Substitutions in a minibinder against CutA

The target is the divalent-cation tolerance protein CutA from an unclassified Polynucleobacter.

Target sequence: MSKICLLITTFPSAEEAQVFGKLVVGNHLAACIQIQAPCTSIYQWEGVLETTQEYPVHIKTASSNKEALKKFIREHHSYEVPEIVCIDVDDVDTTYAEWVVNQTNKENKK

Starting binder, 84 residues: QRRRFKSPADRILNLLKLKLELAIQETIQAKRGGGDGKKFKKKVEKAIKILKKLLKAAKKLGNDDDLEYFIYNAAYYIYYYFLN

Computed backbone of the complex, before any changes:
Amino acid sequence: MSKICLLITTFPSAEEAQVFGKLVVGNHLAACIQIQAPCTSIYQWEGVLETTQEYPVHIKTASSNKEALKKFIREHHSYEVPEIVCIDVDDVDTTYAEWVVNQTNKENKK
Amino acid sequence: QRRRFKSPADRILNLLKLKLELAIQETIQAKRGGGDGKKFKKKVEKAIKILKKLLKAAKKLGNDDDLEYFIYNAAYYIYYYFLN
């Protein structure tokens, strides 16, 4: 049974990723958001081949928060169809997994 | 034909909405943290500044019912819960 999951999405700017990250961590929807170096995305959209720069983000959260986090991303994202990919973590260091779960518990922490 | 991205104007407005949500969240935390209220008052001022930027941007770039509702609710919340 997975205790935590990795959620992957992208943002069009580092600033938007940072503001979003502070919201999700501050609301205990995630333990950590790691904003990656920019990448080049190549894809077709409405029949047009697009080339754009994006900022991938990796979000670690408790598996119990998965659906709430997906909903939050859909509601707050500047894309019409944002990338929302979730990977259940099969193998993770126990101490790290406990930290992730504890950071996403909204009760008093310290 | 639909776009993957919202218009440039919509992206600017969305970022300001996110910043305002964050500022309100930080103000609530500062209110709950107690103390002499200096941090709370500073956070309220920041939230009001962002709200004014959002209002100015909405006037310039275009406004819709959803954005108008968001602005109204944010302004009401700041006034009622932070300034009273």
């Amino acid at each position: 049974m997975s205790k935590i999951c990795l959620l992957i999405t992208t943002f069009p700017s580092a600033e938007e990723a940072q503001v979003f990250g502070k919201l999700v961590v501050g609301n205990h929807l995630a333990a950590c958001i790691q904003i990656q170096a920019p990448c080049t995305s190549i894809y077709q959209w409405e029949g047009v081949l697009e080339t754009t720069q994006e900022y991938p983000v990796h979000i670690k959260t408790a598996s119990s928060n998965k659906e709430a986090l997906k909903k939050f991303i859909r509601e707050h994202h500047s894309y019409e169809v944002p990338e929302i990919v979730c990977i259940d973590v099969d193998d993770v260091d126990t101490t790290y997994a406990e930290w992730v779960v504890n950071q996403t518990n909204k009760e008093n922490k310290k | 034909q639909r776009r993957r991205f919202k218009s440039p104007a919509d992206r600017i407005l969305n970022l300001l909405k996110l910043k305002l949500e964050l500022a309100i969240q930080e103000t609530i935390q500062a209110k709950r943290g107690g103390g002499d209220g200096k941090k709370f008052k500073k956070k309220v001022e920041k939230a009001i500044k962002i709200l004014k930027k959002l209002l100015k941007a909405a006037k310039k770039l275009g406004n819709d019912d959803d954005l108008e509702y968001f602005i109204y609710n944010a302004a009401y919340y700041i006034y009622y819960y932070f300034l009273n």

All structures and binding outcomes here are computed predictions, and none has been measured experimentally.

Round 1. The predicted affinity of the L18F variant comes out behind that of the starting design, which remains the running best. L18, on the binder's first helix, rests against target L23 and H76. With phenylalanine there, the complex cannot be modelled reliably. A rigid aromatic ring may be too bulky for this spot.

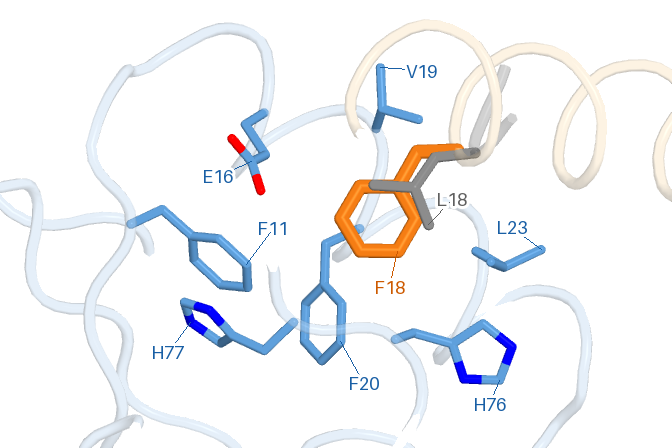
L18F near target V19, L23 and H76, with the old side chain gray, the new one orange and target residues blue. Here and below, any dashes link polar atoms that lie close in one sampled model; a bond that most other predictions lack is treated as absent in the text.

Round 2. Introduced together, R3M, R4K, L22Y and Q25G give a lower predicted affinity. In the running best, R4, in the binder's N-terminal loop, contacts target Y43, W45, E54, Y79 and E80, while R3 only grazes the target. On the first helix, L22 meets target V19, K22 and L23, and Q25 hydrogen-bonds to target N27. The variant's placement is uncertain, and no single substitution can be blamed.

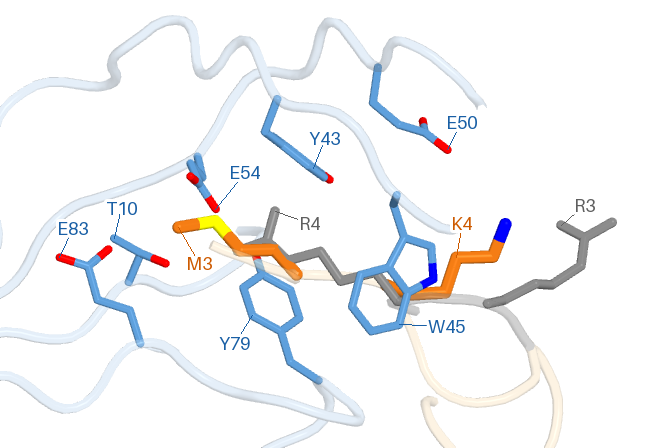
R4K and R3M near target Y43, W45, E54 and Y79.

Round 3. With R3K, L15A, L18I and L22F introduced, the computed affinity falls. The three leucines form a nonpolar strip along the binder helix, with L15 against target E15 and E16. Shortening one and reshaping the others could spoil the fit, but no dependable complex emerges to show it.

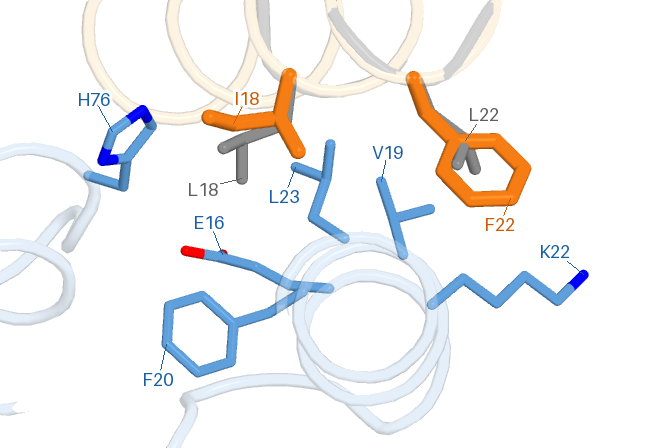
L18I and L22F, laid onto the earlier design's pose, near target V19, K22, L23 and H76.

Round 4. Carrying Q1L, R3V, L15M and L22Y, the design is predicted to bind more weakly than the running best. Binder Q1 and R3 make only glancing contacts, whereas L15 and L22 lie against a target helix. The new arrangement is again unresolved. Rounds 2 to 4 all put an aromatic ring at binder position 22, a possible common cause that none of them isolates.

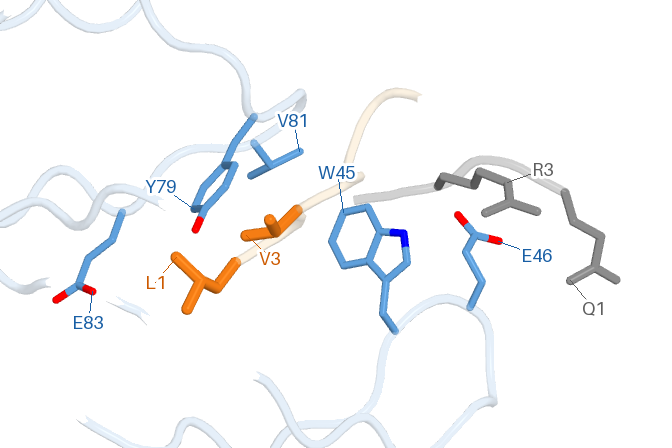
R3V and Q1L, laid onto the earlier design's pose, near target W45, E46 and Y79.

Round 5. Given R4G, predicted binding stays about level, and the substitution is not kept. Glycine gives up the arginine's contacts with target Y43, W45 and Y79 and its salt bridge to E54, but retains the backbone hydrogen bond to E80. Binder R3 now reaches target Y43, and F5 reaches P12. The backbone bond and these neighbours may cover for the missing side chain.

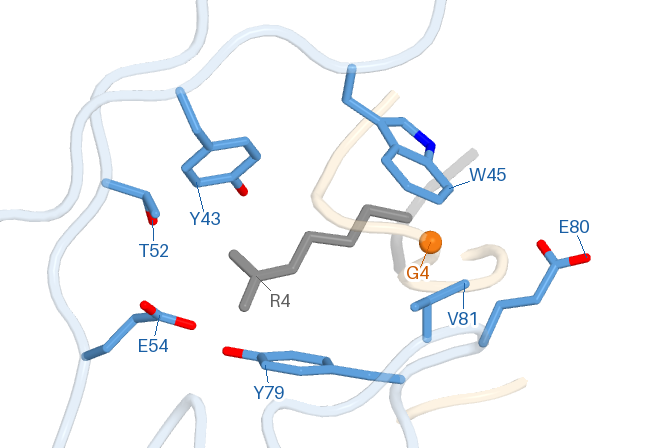
R4G near target Y43, W45, E54, Y79 and E80.

Round 6. The predicted affinity of the N14H variant comes out ahead, making it the running best. On the first helix, asparagine hydrogen-bonds to the backbone of target H76 and touches S78. Histidine keeps both interactions, adds a hydrogen bond to the S78 backbone and leans against H77. Its polar ring seems to suit this target loop by offering more surface while still hydrogen bonding. Elsewhere, binder R2 gains target Y43, and R4 loses E54 and Y79.

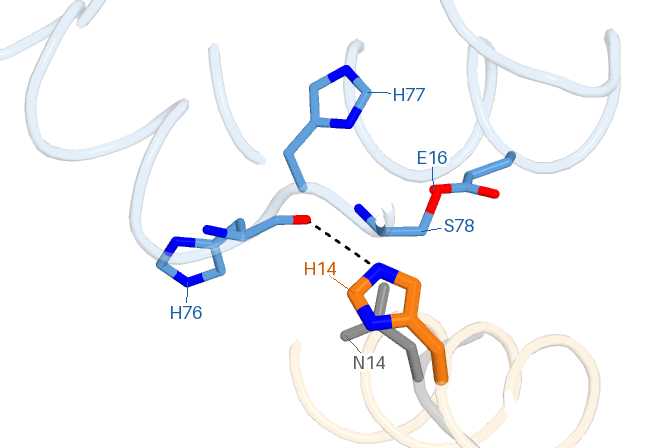
N14H near target H76, H77 and S78.

Round 7. Introduced into the binder, Q25K compromises the modelled affinity and is set aside. Glutamine touches target L23 and G26 and hydrogen-bonds to N27 and the K22 backbone. Lysine still bonds to N27, but moves its backbone bond to G26 and leaves L23. Losing that nonpolar contact, or bringing a positive charge near target K22, may explain the decline.

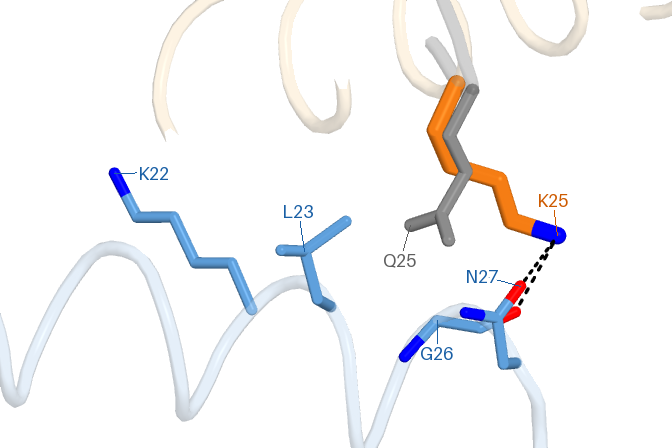
Q25K near target K22, L23, G26 and N27.

Round 8. With L22N introduced, the computed affinity falls steeply, and the running best stands. Leucine sits among target V19, L23 and K22, whose side chain has a nonpolar stem. The asparagine variant finds no convincing position on the target. A short, polar amide is probably a poor cover for this greasy patch.

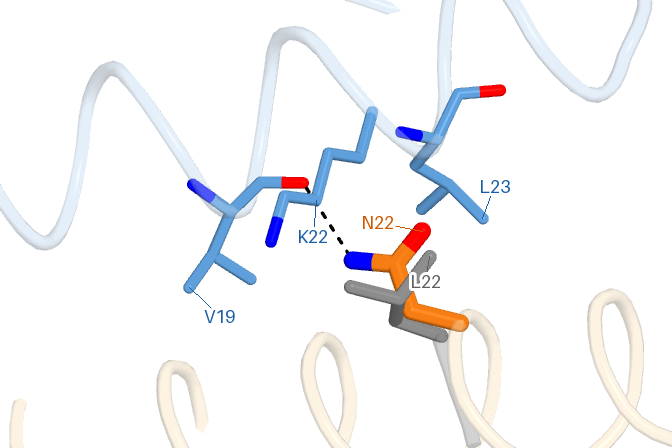
L22N near target V19, K22 and L23.

Round 9. Carrying F5N, the design is predicted to bind much like the running best, which is retained. Neither residue holds a lasting target contact at this loop position, which may be why the ring is dispensable here. Nearby, binder R2 lets go of target Y43, while R4 takes up Y43 and E54.

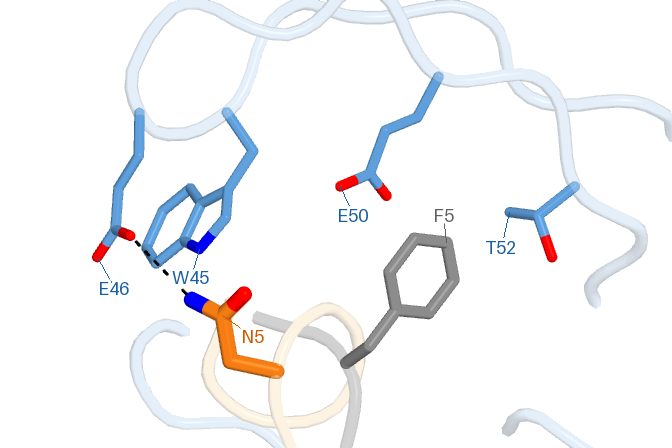
F5N with target W45, E46, E50 and T52.

Round 10. Given R3Y, predicted binding is essentially unchanged, so the arginine stays. In the running best, R3 forms a salt bridge with target E54 and touches Y79. Tyrosine instead lies against target P12 and S78, while the backbone of binder Q1 picks up E54. The loop appears to trade one set of contacts for another of similar worth.

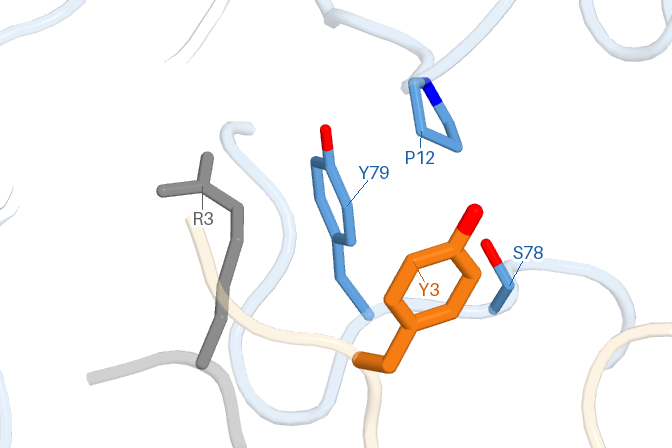
R3Y near target P12, S78 and Y79, with the old binder laid onto the new pose.

Round 11. The predicted affinity of the L18M variant comes out about even, and it is not adopted. Leucine in the running best touches target E16 and H76, and methionine extends this to V19 and L23. A flexible nonpolar chain seems to fit where phenylalanine may not, although its wider reach brings no evident gain.

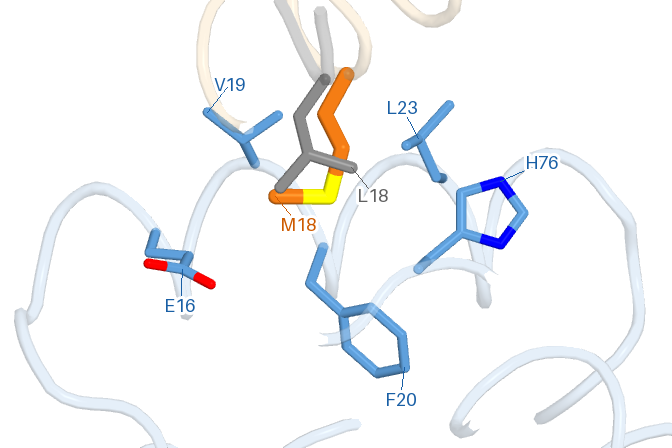
L18M near target E16, V19, L23 and H76.

Round 12. Introduced alone, R3K roughly conserves the modelled affinity and is not carried forward. Lysine loses the arginine's contacts with target E54 and Y79 and merely brushes W45 and E80. Binder R2 now forms a salt bridge with target E80, and R4 replaces it at Y43. The loop's arginines seem able to stand in for one another.

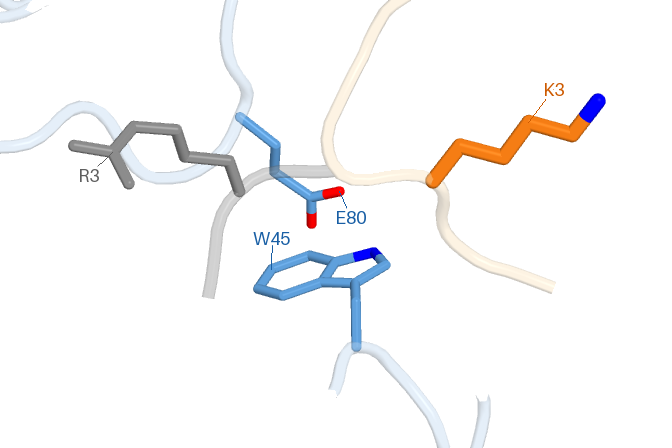
R3K near target W45 and E80, with the old binder laid onto the new pose.

Round 13. With Q25L introduced, the computed affinity rises, giving a new running best. Leucine forfeits the hydrogen bonds to target N27 and the K22 backbone but stays against L23 and G26. Taken with Q25K, this suggests that nonpolar cover matters more here than hydrogen bonding. The binder's loop also shifts, with Q1, R2 and R4 bonding to target Y43, E80 and R74 respectively, so the gain may not be wholly local.

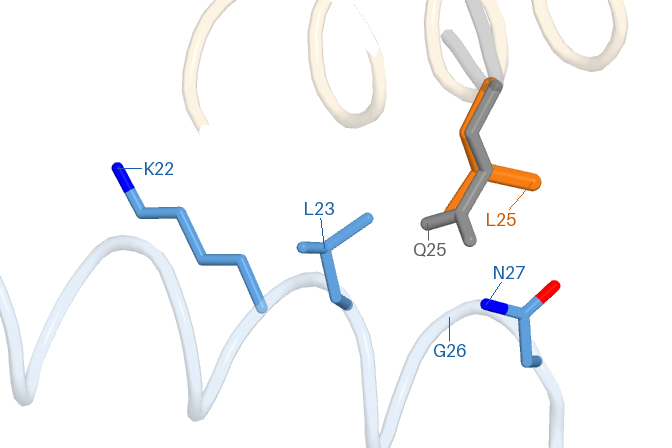
Q25L near target K22, L23, G26 and N27.

Round 14. Carrying L22K, the design is predicted to bind far more weakly than the running best, and the leucine is kept. Its contacts with target V19, K22 and L23 give way to a complex too uncertain to interpret. As with asparagine, a polar group probably suits this patch badly, and lysine could also be repelled by the target's own K22.

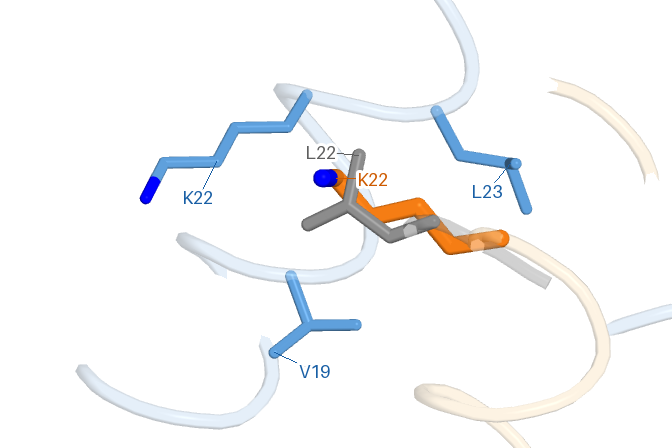
Binder L22K near target V19, K22 and L23.

Round 15. Given Q1G, R2P, R4K and A30L, predicted binding rises, and all four enter the running best. G1 loses glutamine's side-chain contacts, but its backbone hydrogen-bonds to target Y43 and E54. P2 keeps the W45 contact and the backbone bond to E80, and adds Y43 and V81. Proline may both stiffen the loop and complement these aromatic rings. K4 retains the arginine's contacts with target H77, S78 and Y79, but not R74 or E80. Binder position 30 has no persistent contact before or after. No one substitution can be credited.

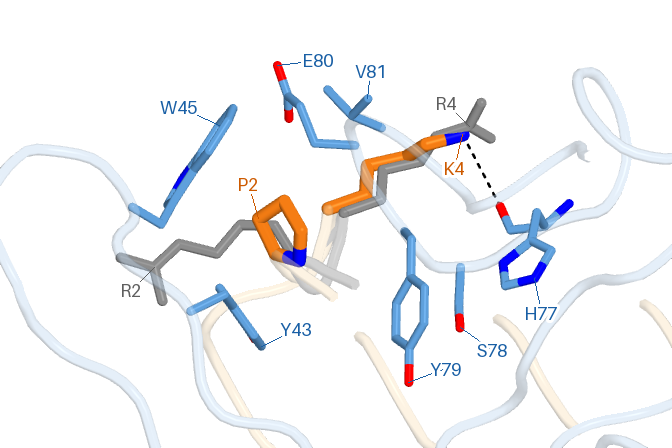
R4K and R2P near target Y43, W45, S78, Y79 and E80.

Round 16. The predicted affinity of the D10A variant comes out ahead, and the substitution is kept. Neither residue at this first-helix position steadily touches the target. The backbone of binder G1 gains a hydrogen bond to target Y79, while K19 loses some contact with E15 but keeps its salt bridge. Alanine's preference for helices may help, though the contacts offer no clear explanation.

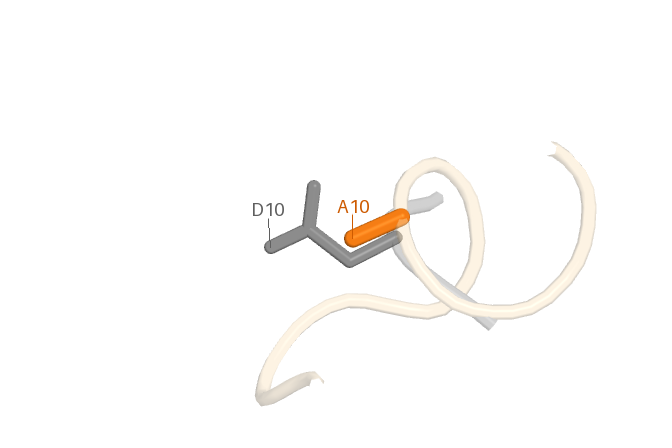
D10A, with no target residue close enough to be drawn.

The round 16 design is the best overall, carrying Q1G, R2P, R4K, D10A, N14H, Q25L and A30L. Its interface is modelled with confidence, and it is predicted to bind far better than the start.

Final binder: GPRKFKSPAARILHLLKLKLELAILETIQLKRGGGDGKKFKKKVEKAIKILKKLLKAAKKLGNDDDLEYFIYNAAYYIYYYFLN

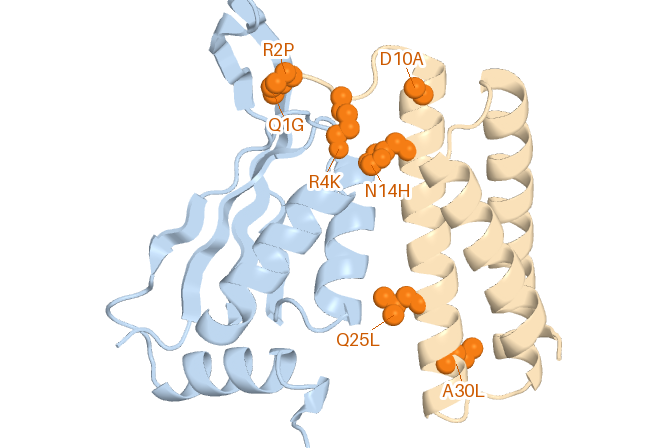
The final complex, with the target pale blue, the binder pale orange and side chains that differ from the start as orange spheres.

Against this target, the predictions favor a binder helix with a strip of aliphatic side chains at positions 15, 18, 22 and 25, covering the target helix around V19 and L23. Leucine is favored at 22 and 25, and either leucine or methionine serves at 18. Histidine is favored at 14, where it hydrogen-bonds to the target backbone at H76. Binder K19 and E21 flank the strip, pairing with target E15 and H76, though neither is varied here.

The binder's N-terminal loop supplies a second site, making backbone hydrogen bonds to target Y43, E54, S78, Y79 and E80, with P2 against Y43 and W45. Side chains at positions 3 to 5 appear forgiving, and no particular loop salt bridge seems necessary. The predictions argue most strongly against polar or charged residues at binder position 22. They also disfavor phenylalanine at 18, lysine at 25 and, less certainly, aromatic rings at 22.